Changing an antibody's contacts with a putative iron-only hydrogenase system regulator

The target is a putative iron-only hydrogenase system regulator from Bacillota.

Target sequence: MLFCKGLSAQARRKHIVIILRFCAFTQNLFLLLRRRDLMETRVALIGIIVGNRNESTKLNEILHEYGQYVVGRMGVPYKDKDINVISIIVDAPQDVISALSGKIGMIPEISTKTIYPPMPQ

Starting antibody, heavy chain (HC) and light chain (LC), each numbered sequentially from its first residue: VH: QVQLVQSGAEVKKPGSSVKVSCKASGYTFTDYLMHWVRQAPGQGLEWIGYINPEEGTTEYNQNFKDKATITADESTNTAYMELSSLRSEDTAFYFCARIAPGDDYWGQGTTVTVSS VL: DIQLTQSPSSLSASVGDRVTMSCKSSQSLYDERYKTNYLAWYQQKPGKAPKLLIYWASKLYSGVPSRFSGSGSGTDFTLTISSLQPEDIATYYCHQSISGRTFGGGTKLEIK

Computed backbone of the complex, before any changes:
């Protein structure tokens, strides 16, 4: 950090490029090591089958609330059966995945299943 | 309805152990972390640790690593917290809790009194 | 370990007053991956379990009156009650969940 901040005006052009590349590398390594201290997250697939279009409004509100964790989503209305089939991929801390899944599961006339990667992760 | 029901009050002698239970109902027990939190008389809240009932894995507050053991029984939807080598400073109100961003359910609390 | 320091330790105010209280963290509670602060506020009345008021620093929990609000980011956070009500007599705790879990020491709120 401090070592890289002092790099400066006295270096020759060729030495400046080498030093700047070294400083960029050491800063990137420092940032990567700092990221190792962050809480663990998990990837999960949440499958959702919901039968009422009014219940889709509640579902969309919940997914918006947790939107920063949503990696991808796909939804198919299946009018012959009066259902919507939705699949979402999330990457989040375990307690966030649990809260999201639990809120979804409280919607009337909904079926949901959360799938995690095989252990160990 | 989500409910967390804890075992009753305990009076213990110094040096003994106590095991507090927390029975969960109204949700899939293994889908959520279960936390334990204590509060000494007139004091603030202190996080003890949690268990992931699906995996049996735990994380503890450093101050409780040699004091508390958290377990769970999937067949009865019950989490347990055992305190060993009780001292008078372990006298407190103990809560189990299912807590997370947007998620908030607490047991009624269990008083543990340690006195000679 | 992350320390949370709440101030003031106790506070007295009149019904209808605007009340603010502070929580300061020894380390940032902001996660760049999600642009989210893992700071929550809890209310606890004597003899009762705590109740969640605010999560993610500023998101109001379901069923909590809109007079409660949270603000701040990184290391400095504030809980505000816009118009104090008699039922708001309680102790208020901040809580972090970015690395382990920590409760602050609490702010005891009384009505004059």
């Amino acid at each position: 950090m401090l070592f890289c901040k002092g790099l400066s005006a006295q270096a020759r052009r060729k030495h400046i490029v080498i030093i700047l590349r070294f400083c960029a590398f050491t800063q990137n390594l420092f940032l990567l090591l700092r990221r190792r201290d962050l809480m663990e997250t998990r990837v999960a697939l949440i499958g959702i089958i919901v039968g009422n279009r009014n219940e889709s409004t509640k579902l969309n509100e919940i997914l918006h609330e947790y939107g920063q964790y949503v990696v991808g989503r796909m939804g198919v209305p299946y009018k012959d059966k009066d259902i919507n089939v939705i699949s979402i991929i999330v990457d989040a801390p375990q307690d966030v995945i649990s809260a999201l899944s639990g809120k979804i599961g409280m919607i009337p006339e909904i079926s949901t299943k959360t799938i995690y990667p095989p252990m160990p992760q | 309805q989500v409910q967390l029901v804890q075992s009753g009050a305990e009076v213990k002698k110094p040096g003994s152990s106590v095991k507090v239970s927390c029975k969960a109902s109204g949700y899939t027990f293994t889908d959520y972390l279960m936390h334990w939190v204590r509060q000494a008389p007139g004091q603030g809240l202190e996080w003890i640790g949690y268990i992931n009932p699906e995996e049996g894995t735990t994380e503890y507050n450093q101050n409780f690593k040699d004091k508390a053991t958290i377990t769970a029984d999937e067949s009865t939807n019950t989490a347990y917290m055992e305190l060993s080598s009780l001292r008078s400073e372990d006298t407190a109100f103990y809560f189990c809790a299912r807590i997370a961003p947007g998620d908030d359910y607490w047991g009624q609390g269990t008083t543990v009194t340690v006195s000679s | 370990d992350i320390q949370l320091t709440q101030s003031p330790s106790s506070l007295s105010a009149s019904v209808g007053d605007r009340v603010t209280m502070s929580c300061k963290s020894s380390q940032s509670l902001y996660d760049e991956r999600y642009k989210t602060n893992y700071l929550a506020w809890y209310q606890q009345k004597p003899g009762k379990a705590p109740k969640l008021l605010i999560y993610w620093a500023s998101k109001l929990y379901s069923g909590v009156p809109s007079r409660f609000s949270g603000s701040g980011s990184g290391t400095d956070f504030t809980l505000t009650i816009s118009s104090l009500q008699p039922e708001d007599i309680a102790t208020y705790y901040c809580h972090q969940s970015i690395s382990g879990r920590t409760f602050g020491g609490g702010t005891k709120l009384e009505i004059k």

Every structure described here is a computed model, and every verdict on binding is likewise a prediction from the modelled interface, not a measurement.

The first round made three mutations to the starting design: HC D103P in CDR-H3, LC Y38H in CDR-L1 and LC Y55R in the framework. Together they were expected to hurt binding badly, so the start remained the best design so far. In it, HC D103 lay against the target's A99, LC Y38 packed on M39 and hydrogen-bonded to Y69, and LC Y55 hydrogen-bonded to E65. The variant gave no reliable model, so its new contacts cannot be read. One likely factor is that histidine offers a smaller ring than tyrosine to the target's M39, but the three changes cannot be separated.

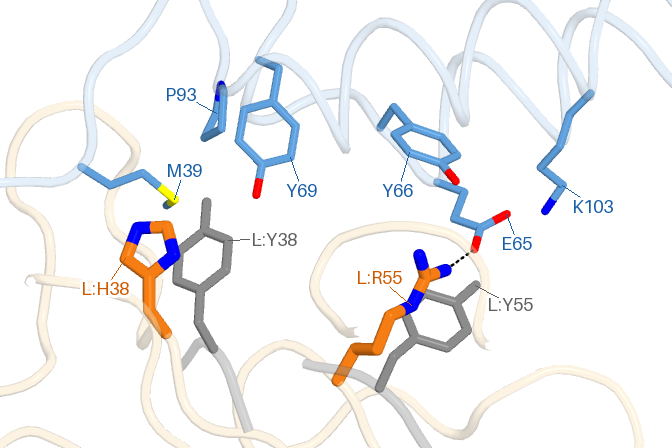
LC Y38H and Y55R near the target's M39, E65 and Y69, with the old side chains in gray, the new ones in orange and the target's residues in blue. Only one of the repeated predictions is pictured each time, with dashes for its possible hydrogen bonds; a bond that most other predictions lack is treated as absent in the text.

The second round took the starting design and paired HC A100Y, in CDR-H3, with LC R33V, in CDR-L1. The pair came out far behind in the prediction and was dropped. HC A100 had been a small residue resting on the target's D95, while the side chain of LC R33 packed on L38 and hydrogen-bonded to the backbone of M39. Again no trustworthy arrangement emerged for the variant. Valine's side chain cannot form hydrogen bonds, which may account for part of the loss; the bulk of the new tyrosine may account for some too.

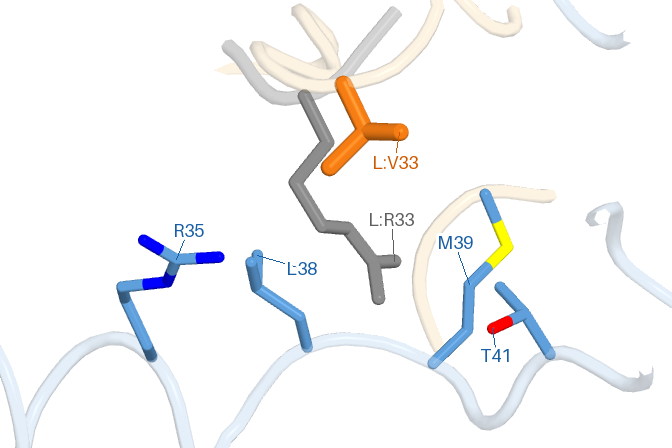
LC R33V laid onto the earlier design's pose, beside the target's L38 and M39.

In round three, the mutations were LC Y34L in CDR-L1 and LC W56D in CDR-L2, again on the starting design. They were predicted to diminish binding severely, and the best design so far did not change. LC Y34 had packed on the target's T41, Q68, Y69 and D91 and hydrogen-bonded to the backbone of D91; LC W56 had covered E65, Y66 and Y69. The model of the variant was too uncertain to show what replaced these contacts. Both mutations removed a broad aromatic ring from a well-filled part of the interface, which probably mattered.

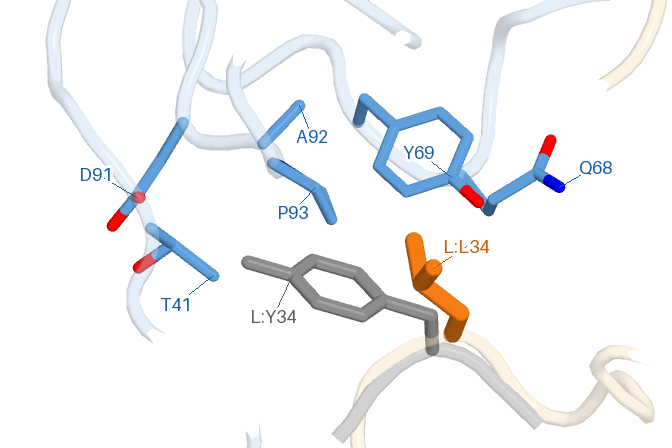
LC Y34L laid onto the earlier design's pose, near the target's T41, Q68, Y69 and D91.

Round four joined HC Y32K, in CDR-H1, to LC K59R, in CDR-L2. The combination was predicted to destabilize the complex strongly, leaving the starting design in place. The side chain of HC Y32 had packed on the target's S98 and hydrogen-bonded to the backbone of S98 and G102, and LC K59 had rested on E65. No dependable pose was found for the variant. Lysine has no ring with which to cover S98, a plausible cost. LC K59R kept the positive charge, so its share is harder to guess.

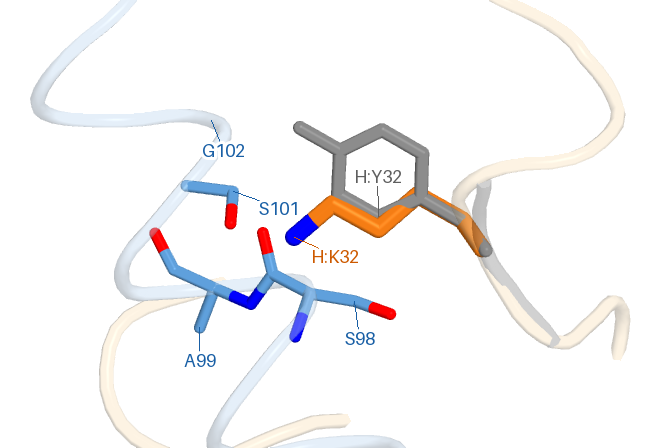
HC Y32K laid onto the earlier design's pose, near the target's S98 and G102.

Round five combined HC D31T, in CDR-H1, with LC I98F, in CDR-L3. This pair was predicted to boost binding, by a clear but not large step, and became the best design so far. At HC 31 the backbone hydrogen bond to the target's S98 survived, and threonine added packing on S101. LC I98 had made only slight contact with M39, whereas F98 packed on D37, L38 and M39. The larger aromatic side chain probably covered more of this nonpolar patch, though the round does not show which mutation helped. LC K59 lost its contact with E65 along the way.

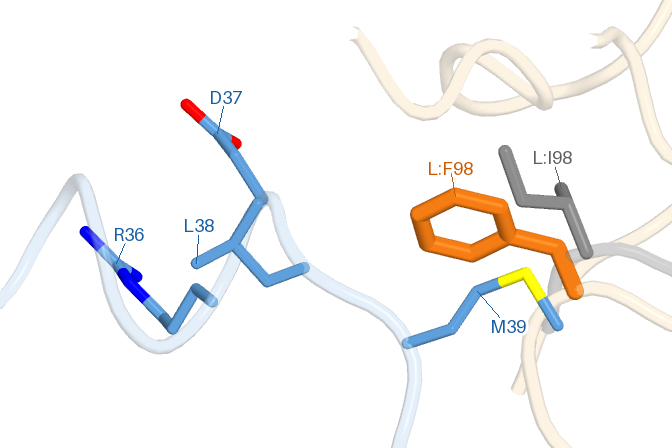
LC I98F near the target's D37, L38 and M39.

Round six changed three positions in that design: HC T31S, HC G102D in CDR-H3 and LC F98L. The result came out far behind, and T31, G102 and F98 were kept. Serine at HC 31 lost the backbone hydrogen bond to S98 and made only faint contacts. LC L98 held M39 but let go of D37 and L38. HC D102 gained a salt bridge with the target's K103 and a hydrogen bond to Y66, yet it gave up the backbone hydrogen bond to K103 that G102 had made. It also placed a negative charge near the negative E65, which may have offset the gains.

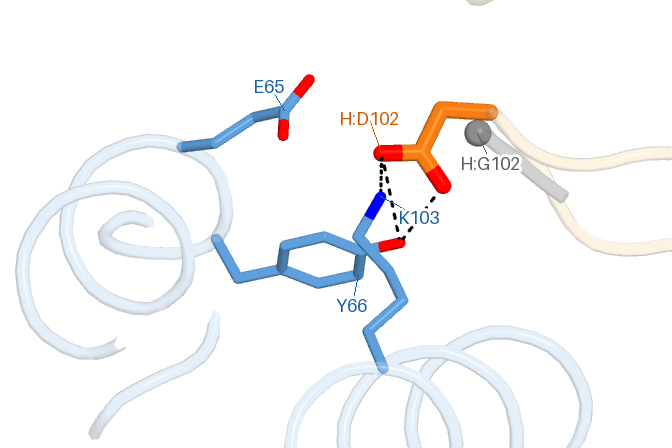
HC G102D near the target's E65, Y66 and K103.

Round seven made HC T31I and LC S99R, the second in CDR-L3. The two were expected to help, again plainly, and both were carried forward. HC I31 kept the backbone hydrogen bond to the target's S98 and packed on S98 instead of S101. LC S99 had made no lasting contact with the target; the side chain of R99 hydrogen-bonded to the backbone of R36 and L38. Arginine's long, polar side chain probably made that reach possible. Some contacts were lost, including a hydrogen bond from HC Y32 to the backbone of K103, and the credit cannot be divided.

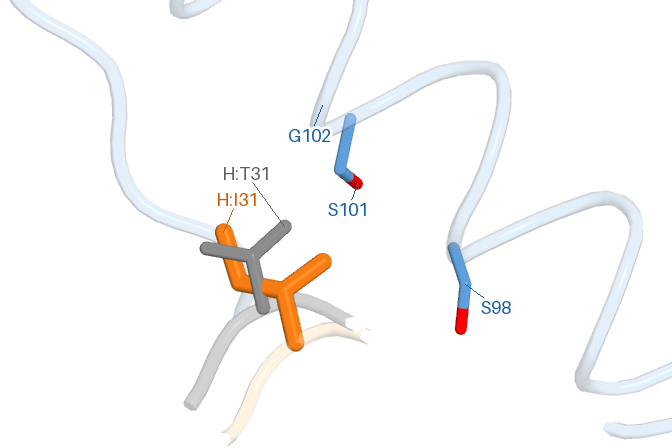
HC T31I near the target's S98 and S101.

Round eight tested HC E55Y, in CDR-H2, together with LC Y38W. This variant was predicted to bind much more weakly than the best design so far, which stood. HC E55 had formed a salt bridge with the target's R42 and packed on M119. Tyrosine still touched both and hydrogen-bonded to R42, but, being uncharged, it could not form the salt bridge, a likely cost. LC W38 packed on M39, Y69, P93 and V96 but lost the hydrogen bond to Y69. More packing did not bring a better prediction.

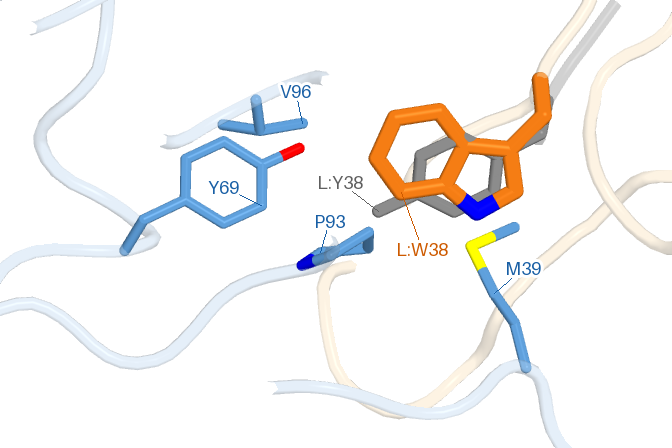
LC Y38W near the target's M39, Y69, P93 and V96.

Round nine placed LC R33K beside LC Y34W in CDR-L1. The pair came out behind, by a moderate margin, and was not kept. LC W34 preserved the contacts of Y34, including the hydrogen bond to the backbone of D91, and added packing on D91. LC K33 gained a salt bridge with D91 but lost both the packing on L38 and the hydrogen bond to the backbone of M39. The contacts therefore point more toward R33K as the weak partner, without proving it.

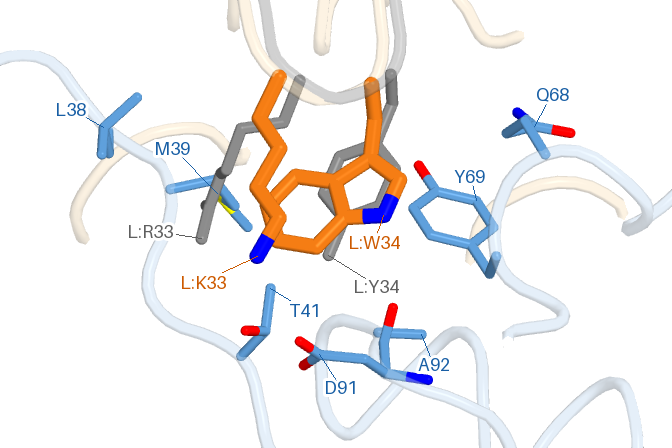
LC R33K and Y34W near the target's L38, M39 and D91.

Round ten introduced HC I31N and HC E55D. These were predicted to diminish binding, though not drastically, so I31 and E55 remained. Asparagine lost the backbone hydrogen bond to the target's S98 and most of the packing there. Aspartate kept the salt bridge with R42 but no longer packed on M119, as might be expected of a shorter side chain. Either change could have contributed.

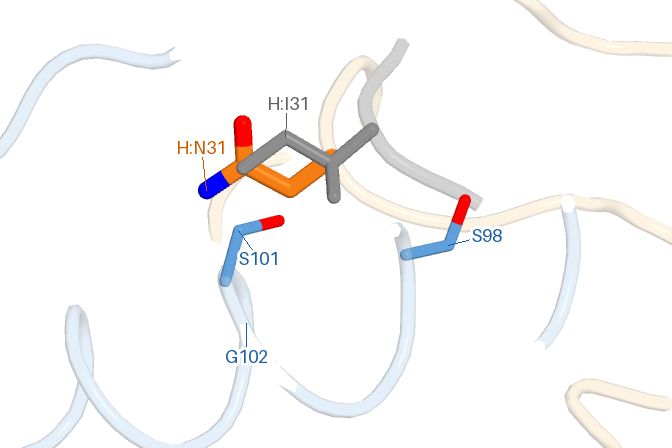
HC I31N near the target's S98 and S101.

Round eleven brought together HC G102D, LC D31S in CDR-L1 and LC R101S in CDR-L3. The prediction fell far below the best design so far, and none was retained. HC D102 again gained a salt bridge with the target's K103, again lost the backbone hydrogen bond, and again lay near E65. LC S31 lost the hydrogen bond that D31's side chain had made to the backbone of M39. LC R101 had formed a salt bridge with D95, which uncharged serine could not replace. That last loss is a reasonable suspect, but only one of three.

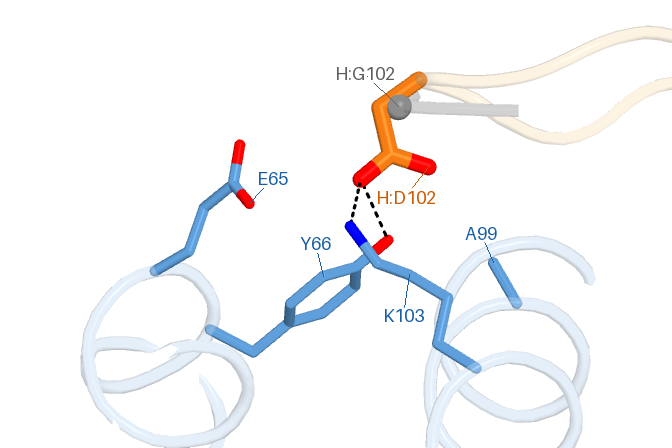
HC G102D near the target's E65, Y66 and K103.

Round twelve altered three light-chain positions: E32S in CDR-L1, Y61Q in CDR-L2 and G100L in CDR-L3. Together they were predicted to stabilize the complex, a plain gain, and formed the new best design so far. The contacts do not readily explain it. LC E32 lost a salt bridge with the target's R34, and S32 barely reached L38. Positions 61 and 100 had no lasting target contact before or after. Small gains appeared elsewhere, with HC I31 packing on G102, HC Y32 on A99 and HC D103 on K103, while LC W56 lost its contact with E65.

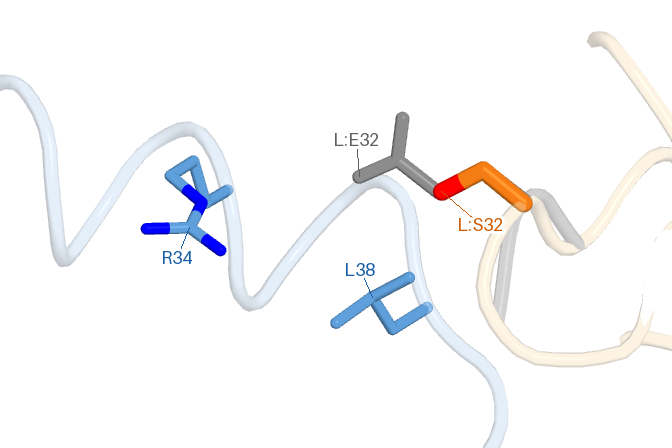
LC E32S near the target's R34 and L38.

Round thirteen applied HC G102Q, LC R33V and LC T36L to that design. The variant was expected to hurt binding greatly, and the previous design was retained. HC G102 had made its backbone hydrogen bond to the target's K103, LC R33 had held L38 and M39, and LC T36 had only grazed Q68 and Y69. The variant had no reliable model. Glutamine puts a sizeable side chain where glycine has none, which may disturb the close contact there.

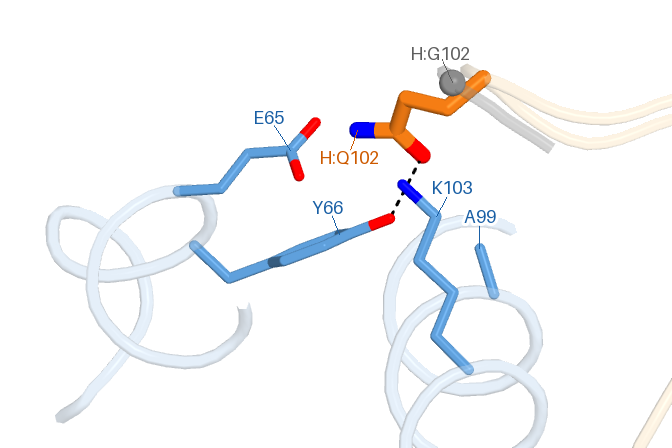
HC G102Q near the target's E65, Y66 and K103.

Round fourteen paired LC Y34F with LC F98L. The outcome was essentially level with the best design so far, which was left unchanged. LC F34 lost the hydrogen bond to the backbone of the target's D91 but kept the packing on T41, Q68 and Y69 and added M39 and D91. LC L98 kept M39 and lost D37 and L38. The preserved aromatic ring at position 34 may explain why so little changed, although one mutation could have masked the other.

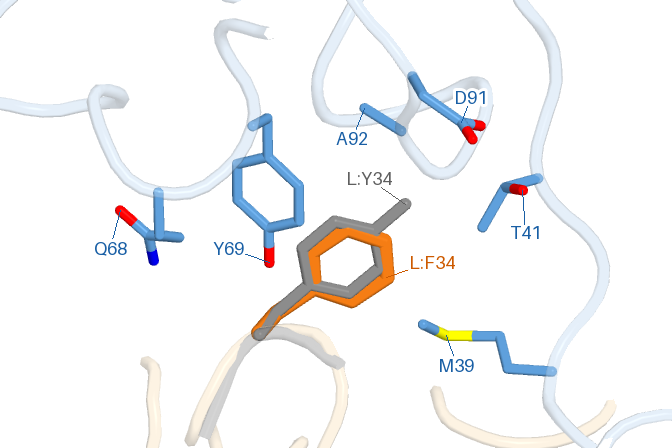
LC Y34F near the target's T41, Q68, Y69 and D91.

Round fifteen combined LC R33V with LC W56I. The pair was predicted to destabilize the complex severely and was rejected. LC V33 still packed on the target's L38 but lost the hydrogen bond to the backbone of M39. LC I56 lost the packing that tryptophan had made on Y66 and Y69, probably because it is smaller and not aromatic. A new salt bridge between LC K59 and E65 did not make up the difference.

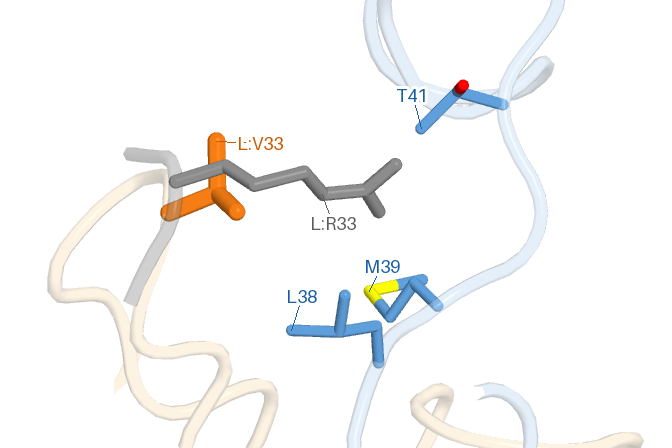
LC R33V near the target's L38 and M39.

The overall best was therefore the design from round twelve, predicted to bind far better than the start. It carries HC D31I and LC E32S, Y61Q, F98 in place of I98, S99R and G100L.

Final design: VH: QVQLVQSGAEVKKPGSSVKVSCKASGYTFTIYLMHWVRQAPGQGLEWIGYINPEEGTTEYNQNFKDKATITADESTNTAYMELSSLRSEDTAFYFCARIAPGDDYWGQGTTVTVSS VL: DIQLTQSPSSLSASVGDRVTMSCKSSQSLYDSRYKTNYLAWYQQKPGKAPKLLIYWASKLQSGVPSRFSGSGSGTDFTLTISSLQPEDIATYYCHQSFRLRTFGGGTKLEIK

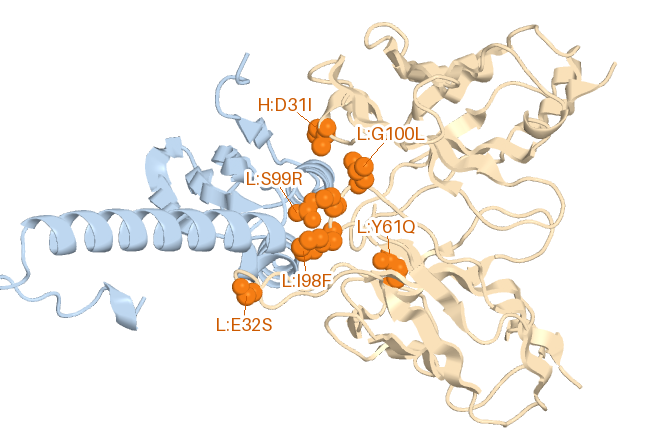
The whole final complex, with the target in pale blue, the antibody in pale orange and the side chains that differ from the start as orange spheres.

For this target, the predictions favor a light chain that covers L38, M39, Y66 and Y69 with aromatic side chains. Tyrosine suited LC 38, and tryptophan suited LC 56. At LC 34 an aromatic ring appears to matter more than the hydroxyl, since phenylalanine came out level while leucine was in a failed pair. Phenylalanine at LC 98 is a sound choice, but leucine may be tolerated. Arginine is favored at LC 33, where valine appeared in three poor combinations and lysine in one. Arginines at LC 99 and 101 add polar or charged contacts with the backbone of R36 and L38 and with D95.

On the heavy chain, the predictions favor isoleucine at 31, tyrosine at 32 against S98, A99 and G102, and glutamate at 55 to pair with R42 and reach M119. Glycine is the safest choice at 102, since aspartate and glutamine appeared only in variants that fell far behind. What to avoid, then, is small polar residues at HC 31, any side chain at HC 102, and the loss of aromatic rings at LC 34 and 56. Most of these mutations were tested in company, so each lesson is a strong hint at best, not an isolated effect.